Engineer: A proline on a target helix sits amid the contacts this 92-residue minibinder makes. The target is a bacterial stress-response A/B barrel domain-containing protein.

Target sequence: MIRHIVMFKLKEFQTPAEKQAKMQEIKDKLEALINKIDVLKMIRVDFNCNPAETWDIILTTELPTLEDVNTYANHPEHVAVAKGIIGPVKADRACVDYEIL

Starting binder: SEQEEIDREMEAVMPRIRKLLKRLGAVVGEEDREDFEDLKGSLYAAAELYKQDDDDDRITPKGLLKQFKKMPKLLKKAIKKAKKKKAKKAKQ

Predicted structure:
């Protein structure tokens, strides 16, 4: 089993309310992928609560293999969210994959 | 170039996907309409954006093409399932 972790840093928003609404949309769209992508075994999106840190969102996923991570990444439902919804508001991205039992 | 070949293959598969999406839309029931429109929207968005640069090295035009090539089989299966569901309702 592979845990695939992604962090996002978002661009500036006009208001905190607009940022919160966009972050909630990203969470809802990403978590909905559990019902659309067979290789995706677990997904959750969490928000940074520490004002001393600058990363806004952490995405946690679990997939059986590294090949399945690539299948998930290139799945049209994921690409629509990643490029269509997150891409326009994303300032930075970081990723780590590690093996779990 | 490799990218030009990927673009040609995307252009070749998309008409078939569009045709199958039309057929699926004609048979899906109202209870599944929102899910169908979400799928349709996601496929068109991905096809429009697949060449756009992204800092996710995993998302590639070649990788997405591979998934799009699988879509006709998946859509045919979905059409058969929707037709069976419609026929079962007609008997009730």
């Amino acid at each position: 089993m592979i845990r695939h972790i992604v962090m996002f840093k978002l661009k500036e928003f006009q208001t905190p309310a607009e940022k919160q609404a966009k972050m909630q949309e990203i969470k809802d769209k990403l978590e909905a992928l559990i019902n659309k992508i067979d290789v995706l075994k677990m997904i959750r999106v969490d928000f940074n609560c520490n004002p001393a840190e600058t990363w806004d969102i952490i995405l946690t996923t679990e997939l059986p293999t590294l090949e399945d991570v690539n299948t998930y990444a290139n799945h049209p439902e994921h690409v629509a969210v990643a490029k269509g919804i997150i891409g326009p508001v994303k300032a930075d991205r970081a990723c780590v994959d590690y093996e779990i039992l | 170039s490799e990218q030009e070949e990927i673009d040609r293959e995307m252009e070749a598969v998309m008409p078939r996907i569009r045709k199958l999406l039309k057929r699926l839309g004609a048979v899906v029931g109202e209870e599944d309409r929102e899910d169908f429109e979400d799928l349709k929207g996601s496929l068109y968005a991905a096809a429009e954006l697949y060449k756009q640069d992204d800092d996710d090295d995993r998302i590639t035009p070649k990788g997405l093409l591979k998934q799009f090539k699988k879509m006709p089989k998946l859509l045919k299966k979905a059409i058969k399932k929707a037709k069976k569901k419609k026929a079962k309702k007609a008997k009730q």

Analyst: That proline is P76. Binder helices 2 and 3 lie around it, while the loop between them reaches target N74, K83, K90 and R93. All structures and binding effects here are computed, and none has been tested experimentally.

Engineer: The first trial changes the binder from L to Y at position 39, D to Y at position 54 and D to R at position 56. What happens?

Analyst: L39 grazes target E77, while D54 and D56 form salt bridges with target K90 and R93. Computed binding goes down sharply, and the binder cannot be placed reliably. Removing both acids and putting arginine near R93 probably spoils the charge match, though no replacement is isolated.

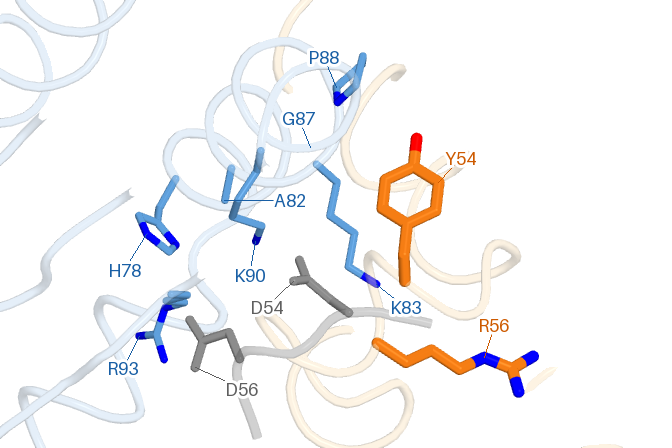
D to R at position 56 and D to Y at position 54, overlaid on the earlier pose near target K83, K90 and R93, with old side chains gray, new ones orange and target residues blue. Dashes in these pictures mark polar contacts in a single prediction; only those that persist from model to model count as bonds in the text.

Engineer: What about L to H at position 43?

Analyst: L43 rests against target P76. The variant ranks worse. Histidine touches both P76 and neighboring E77, but its polar ring may suit the nonpolar proline less well than leucine does.

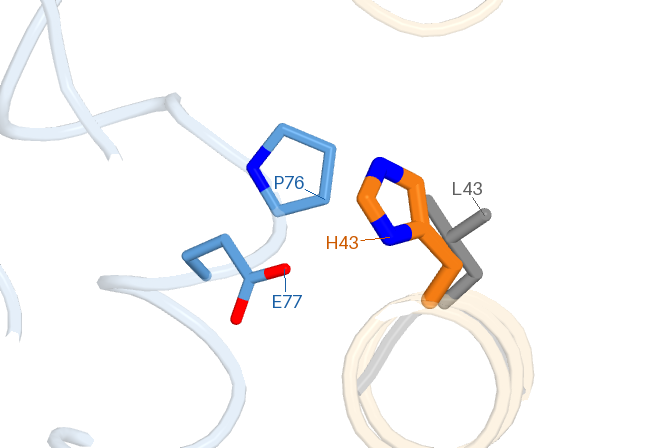
L to H at position 43, beside target P76 and E77.

Engineer: And E to K at position 11?

Analyst: E11 sits in helix 1, with no lasting target contact. Computed binding is essentially unchanged, so the start remains the working design. Lysine also stays clear of the target, which probably explains why the charge reversal matters so little.

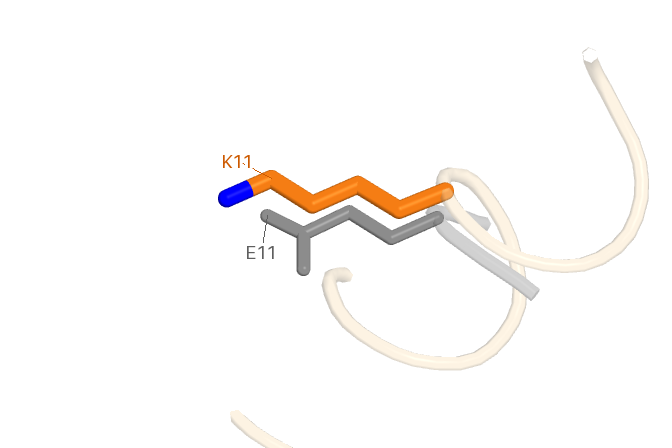
E to K at position 11, with no target residue near enough to draw.

Engineer: How do S to F at position 42 and L to I at position 43 fare?

Analyst: In helix 2, S42 hydrogen-bonds to target E77 and L43 touches target P76. The predicted effect is strongly negative, with no dependable binding arrangement. Phenylalanine cannot make serine's bond and may crowd the site, but isoleucine could contribute too.

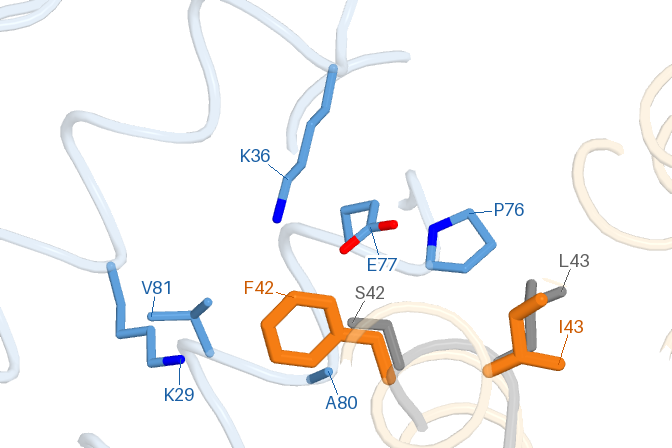
S to F at position 42 and L to I at position 43, near target P76, E77 and A80.

Engineer: What follows from R to H at position 58 and Q to E at position 67?

Analyst: Loop residue R58 touches target V69, pairs with D97 and makes a backbone hydrogen bond to N74. Q67, in helix 3, lies against target N74 and P76. This variant ranks better and becomes the working design. H58 keeps the backbone bond and meets target A73, while E67 contacts target T71, N74 and H75. Binder D54 gains a salt bridge to target K83. A less positive binder may suit the nearby basic residues, though neither replacement can be credited alone.

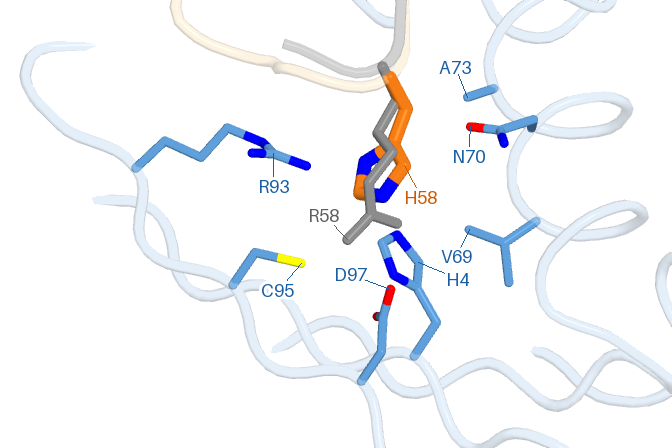
R to H at position 58, among target V69, A73, R93 and D97.

Engineer: And G to A at position 63?

Analyst: G63, in helix 3, only brushes target N74. The replacement is expected to hurt. Alanine presses against N74, and binder L64 loses its backbone hydrogen bond to that residue, suggesting that even a methyl group disturbs this close approach.

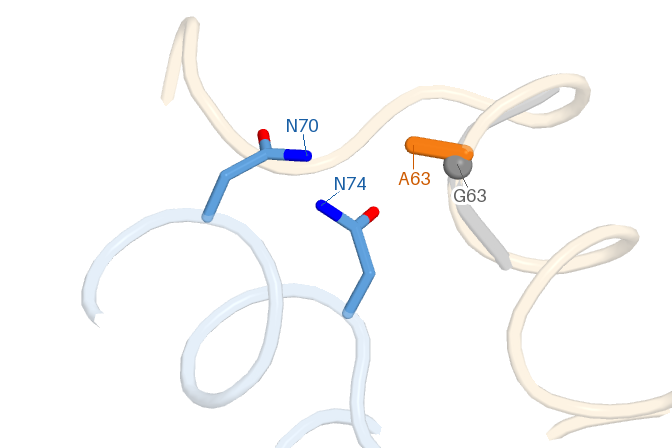
G to A at position 63, near target N70 and N74.

Engineer: The next trial has D to P at position 53, D to P at position 57 and F to I at position 68. How does it compare?

Analyst: D53 and D57 make marginal contact with target K83 and R93, respectively, and F68 leans on target P76. Computed binding goes up, and all three replacements carry forward. I68 keeps the P76 contact, the new prolines hardly engage the target, and binder L49 and Y50 gain backbone hydrogen bonds to K83, although binder D54 loses its bridge there. The prolines may stiffen the loop in a useful shape, but their effect cannot be separated from isoleucine's.

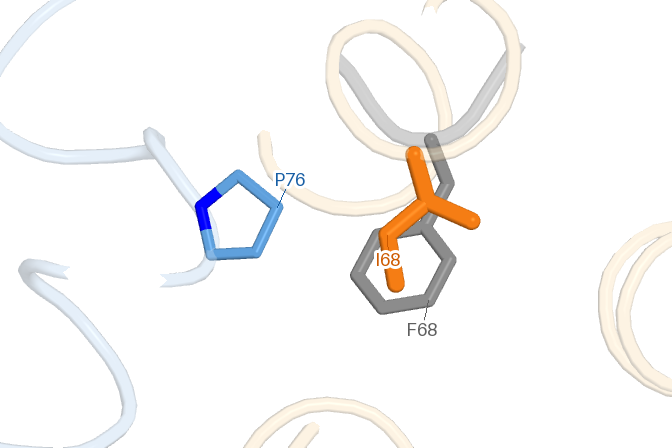
F to I at position 68, beside target P76.

Engineer: What about D to Y at position 54, I to W at position 59 and G to Q at position 63?

Analyst: D54 pairs with target K90, I59 touches target A73, and G63 skims target N74. The variant is predicted to bind far worse. Tyrosine meets target A82 and K83, tryptophan N74 and K83, and glutamine N74. The added bulk probably cannot repay the loss of D54's salt bridge and binder L64's backbone bond, which again disappears when position 63 grows.

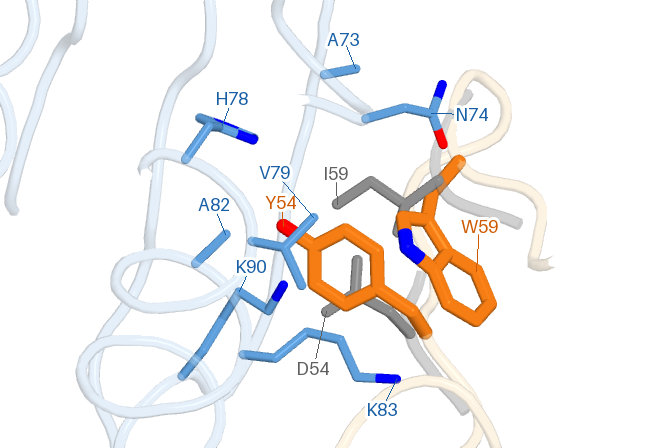
I to W at position 59 and D to Y at position 54, near target N74, K83 and K90.

Engineer: And L to V at position 49, D to I at position 54 and L to H at position 64?

Analyst: L49 contacts target K83, D54 bridges to target K90, and L64 bonds to target N74 while covering P76 and V79. The predicted effect is negative. V49 and H64 retain those contacts, with histidine adding a bond to N74's backbone. However, I54 lies against target A82 and K83, and neither it nor binder D55 pairs with K90. That lost charge pairing is a plausible cause.

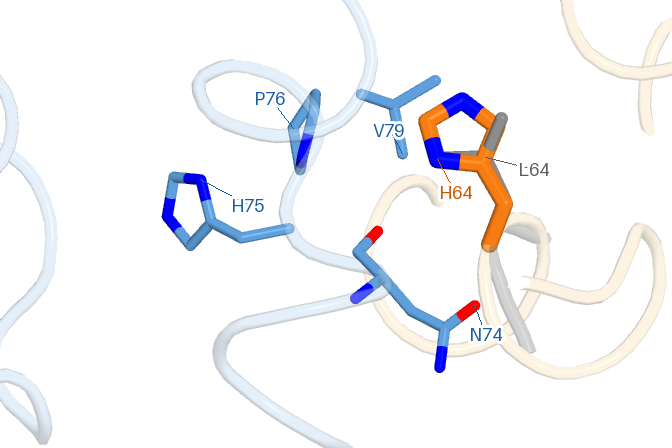
L to H at position 64, beside target N74, P76 and V79.

Engineer: What does I to Q at position 59 do?

Analyst: I59 reaches from the loop to target A73. Computed binding goes down. Glutamine hydrogen-bonds to A73's backbone and touches target V79 and K83, while binder H58 loses contact with A73. The new bond may not cover the cost of taking a polar group out of water.

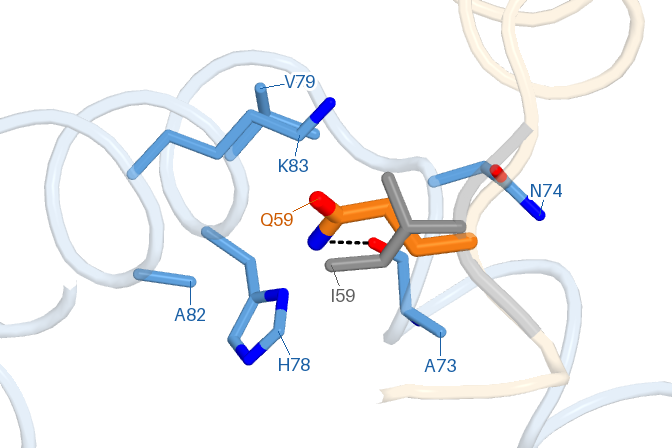
I to Q at position 59, among target A73, V79 and K83.

Engineer: How about A to G at position 46 with I to R at position 68?

Analyst: A46 nestles against target P76 and V79, and I68 also touches P76. This pair ranks far worse. Neither new residue holds a target contact, and binder S42 loses its hydrogen bond to target E77. Stripping nonpolar cover from the proline is a likely cause, and glycine may also loosen helix 2.

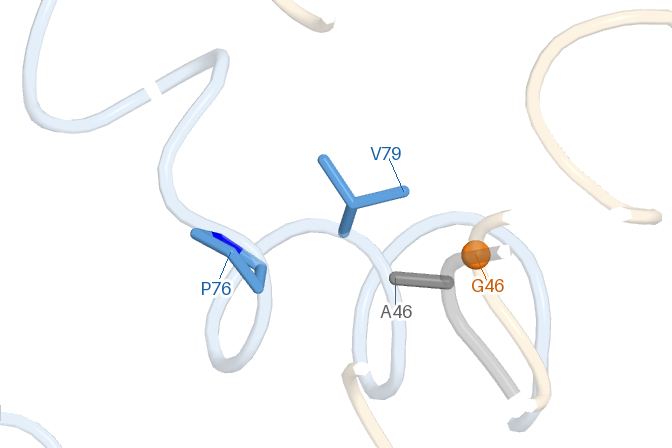
A to G at position 46, facing target P76 and V79.

Engineer: And S to F at position 42, L to Y at position 49 and T to Q at position 60?

Analyst: S42 bonds to target E77, L49 rests on target K83, and T60 makes a backbone bond to target N74. These replacements are expected to hurt greatly, and no trustworthy complex emerges. Both variants with F42 behave this way, which casts suspicion on it without isolating it.

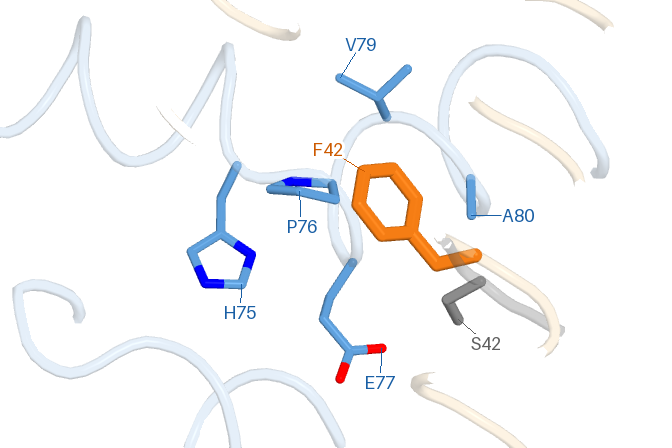
S to F at position 42, overlaid on the earlier pose near target P76, E77 and A80.

Engineer: What happens with H to M at position 58?

Analyst: H58 touches target V69 and A73 and has a backbone bond to N74. The predicted effect is neutral, so histidine stays. Methionine trades A73 for target N70 and keeps the rest, suggesting some freedom of side chain while the backbone bond holds.

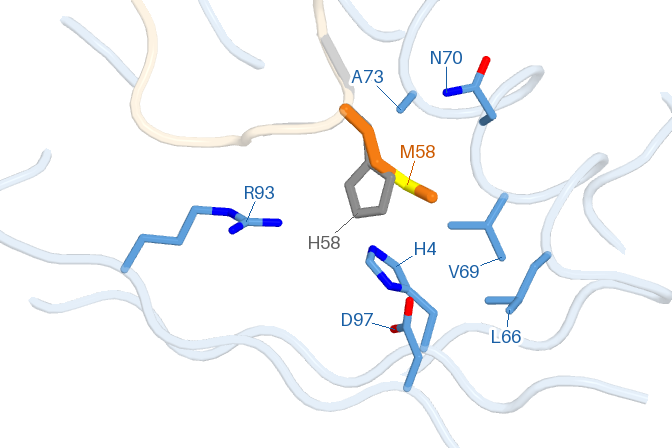
H to M at position 58, near target V69, N70 and A73.

Engineer: And L to I at position 64?

Analyst: L64 covers target P76 and V79 and makes a backbone bond to N74. The variant is predicted to bind better and becomes the working design. Isoleucine keeps the bond and lies against N74 and V79. Its branching near the backbone may fit more snugly, but binder L49 and Y50 lose their bonds to target K83, so the contacts do not fully explain the gain.

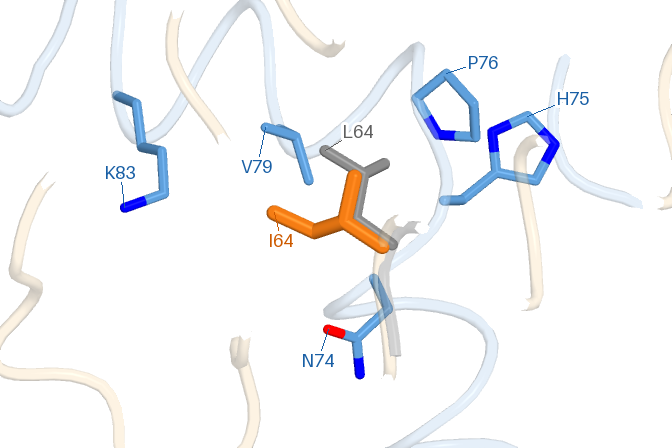
L to I at position 64, among target N74, P76 and V79.

Engineer: What about L to K at position 43, L to H at position 49 and E to L at position 67?

Analyst: L43 meets target P76, L49 target K83, and E67 target T71, N74 and H75. Computed binding goes down steeply, leaving the binder's placement uncertain. The combination may mismatch the surface by making two nonpolar contacts polar and a polar one nonpolar.

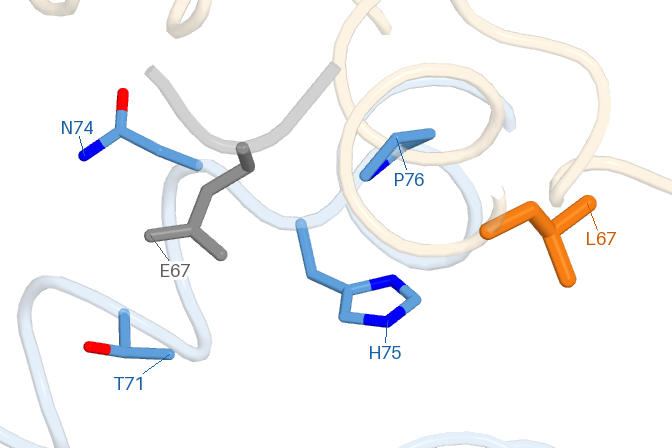
E to L at position 67, overlaid on the earlier pose near target T71, N74 and H75.

Engineer: How do D to E at position 38, D to I at position 55 and E to I at position 67 fare?

Analyst: D38 grazes target K36 and E77, D55 pairs with target K90 and touches R93, and E67 lies along target T71, N74 and H75. The variant ranks much worse. E38 gains a salt bridge to K36 and both isoleucines still contact the target, but position 55 no longer bridges to K90. Losing acids beside basic and polar residues probably outweighs the new pairing.

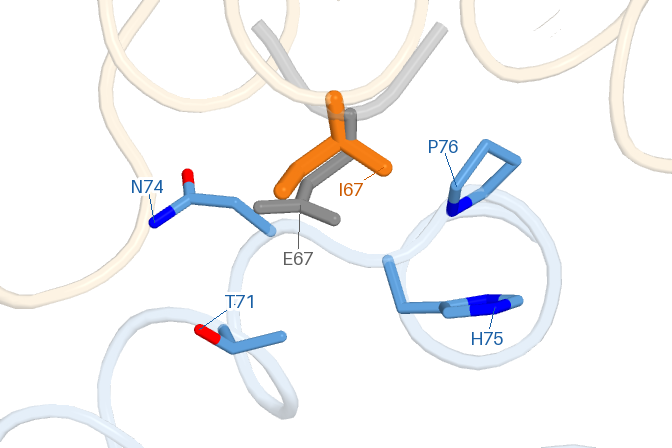
E to I at position 67, beside target T71, N74, H75 and P76.

Engineer: And D to W at position 38, S to E at position 42 and D to I at position 56?

Analyst: D38 sits at the interface's edge by target K36, S42 bonds to target E77, and D56 pairs with target R93. The predicted effect is strongly negative. W38 reaches target K29 and K36, E42 meets target E77 and A80 without the hydrogen bond, and I56 touches R93 without a salt bridge. Binder D54 also loses its bridge to target K90. Repulsion from E77 and weaker loop pairing could both contribute.

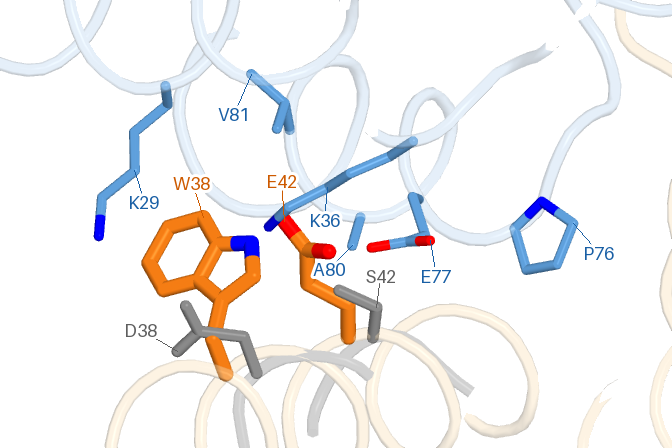
S to E at position 42 and D to W at position 38, near target K29, K36, E77 and A80.

Engineer: Which design comes out best overall?

Analyst: The one carrying P53, P57, H58, I64, E67 and I68. It ranks far better than the start, and its interface is predicted with confidence.

Final binder: SEQEEIDREMEAVMPRIRKLLKRLGAVVGEEDREDFEDLKGSLYAAAELYKQPDDDPHITPKGILKEIKKMPKLLKKAIKKAKKKKAKKAKQ

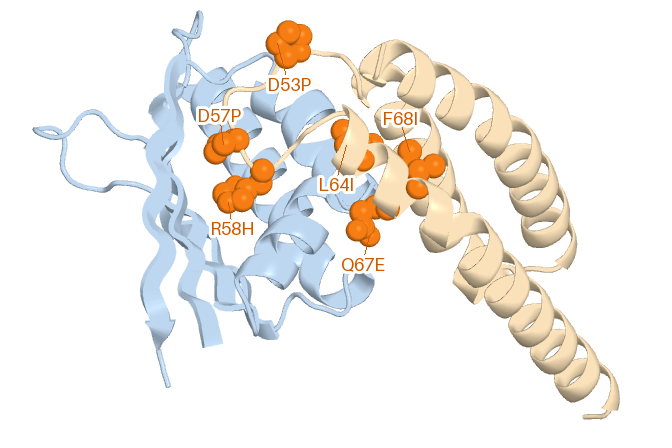
The final complex, with the target pale blue, the binder pale orange and side chains that differ from the start as orange spheres.

Engineer: What does this target want from a binder?

Analyst: The predictions favor nonpolar cover for target P76 and V79, supplied by binder L43, A46 and I64, with I59 against target A73 and L49 along target K83. They favor acids at binder positions 54 to 56, facing target K83, K90 and R93, and accept prolines on either side. Target N74 takes backbone hydrogen bonds from binder positions 58, 60 and 64, with glycine at 63 apparently leaving room. A small hydrogen-bonding residue at binder position 42 and glutamate at 67 complete the preferred surface.

They disfavor enlarging binder position 63, making 43 or 59 polar and, on evidence from combined replacements only, adding bulk at 42, putting glycine at 46, making 67 nonpolar or removing the salt-bridging loop acids. Extra contacts generally do not raise computed binding when they displace these interactions.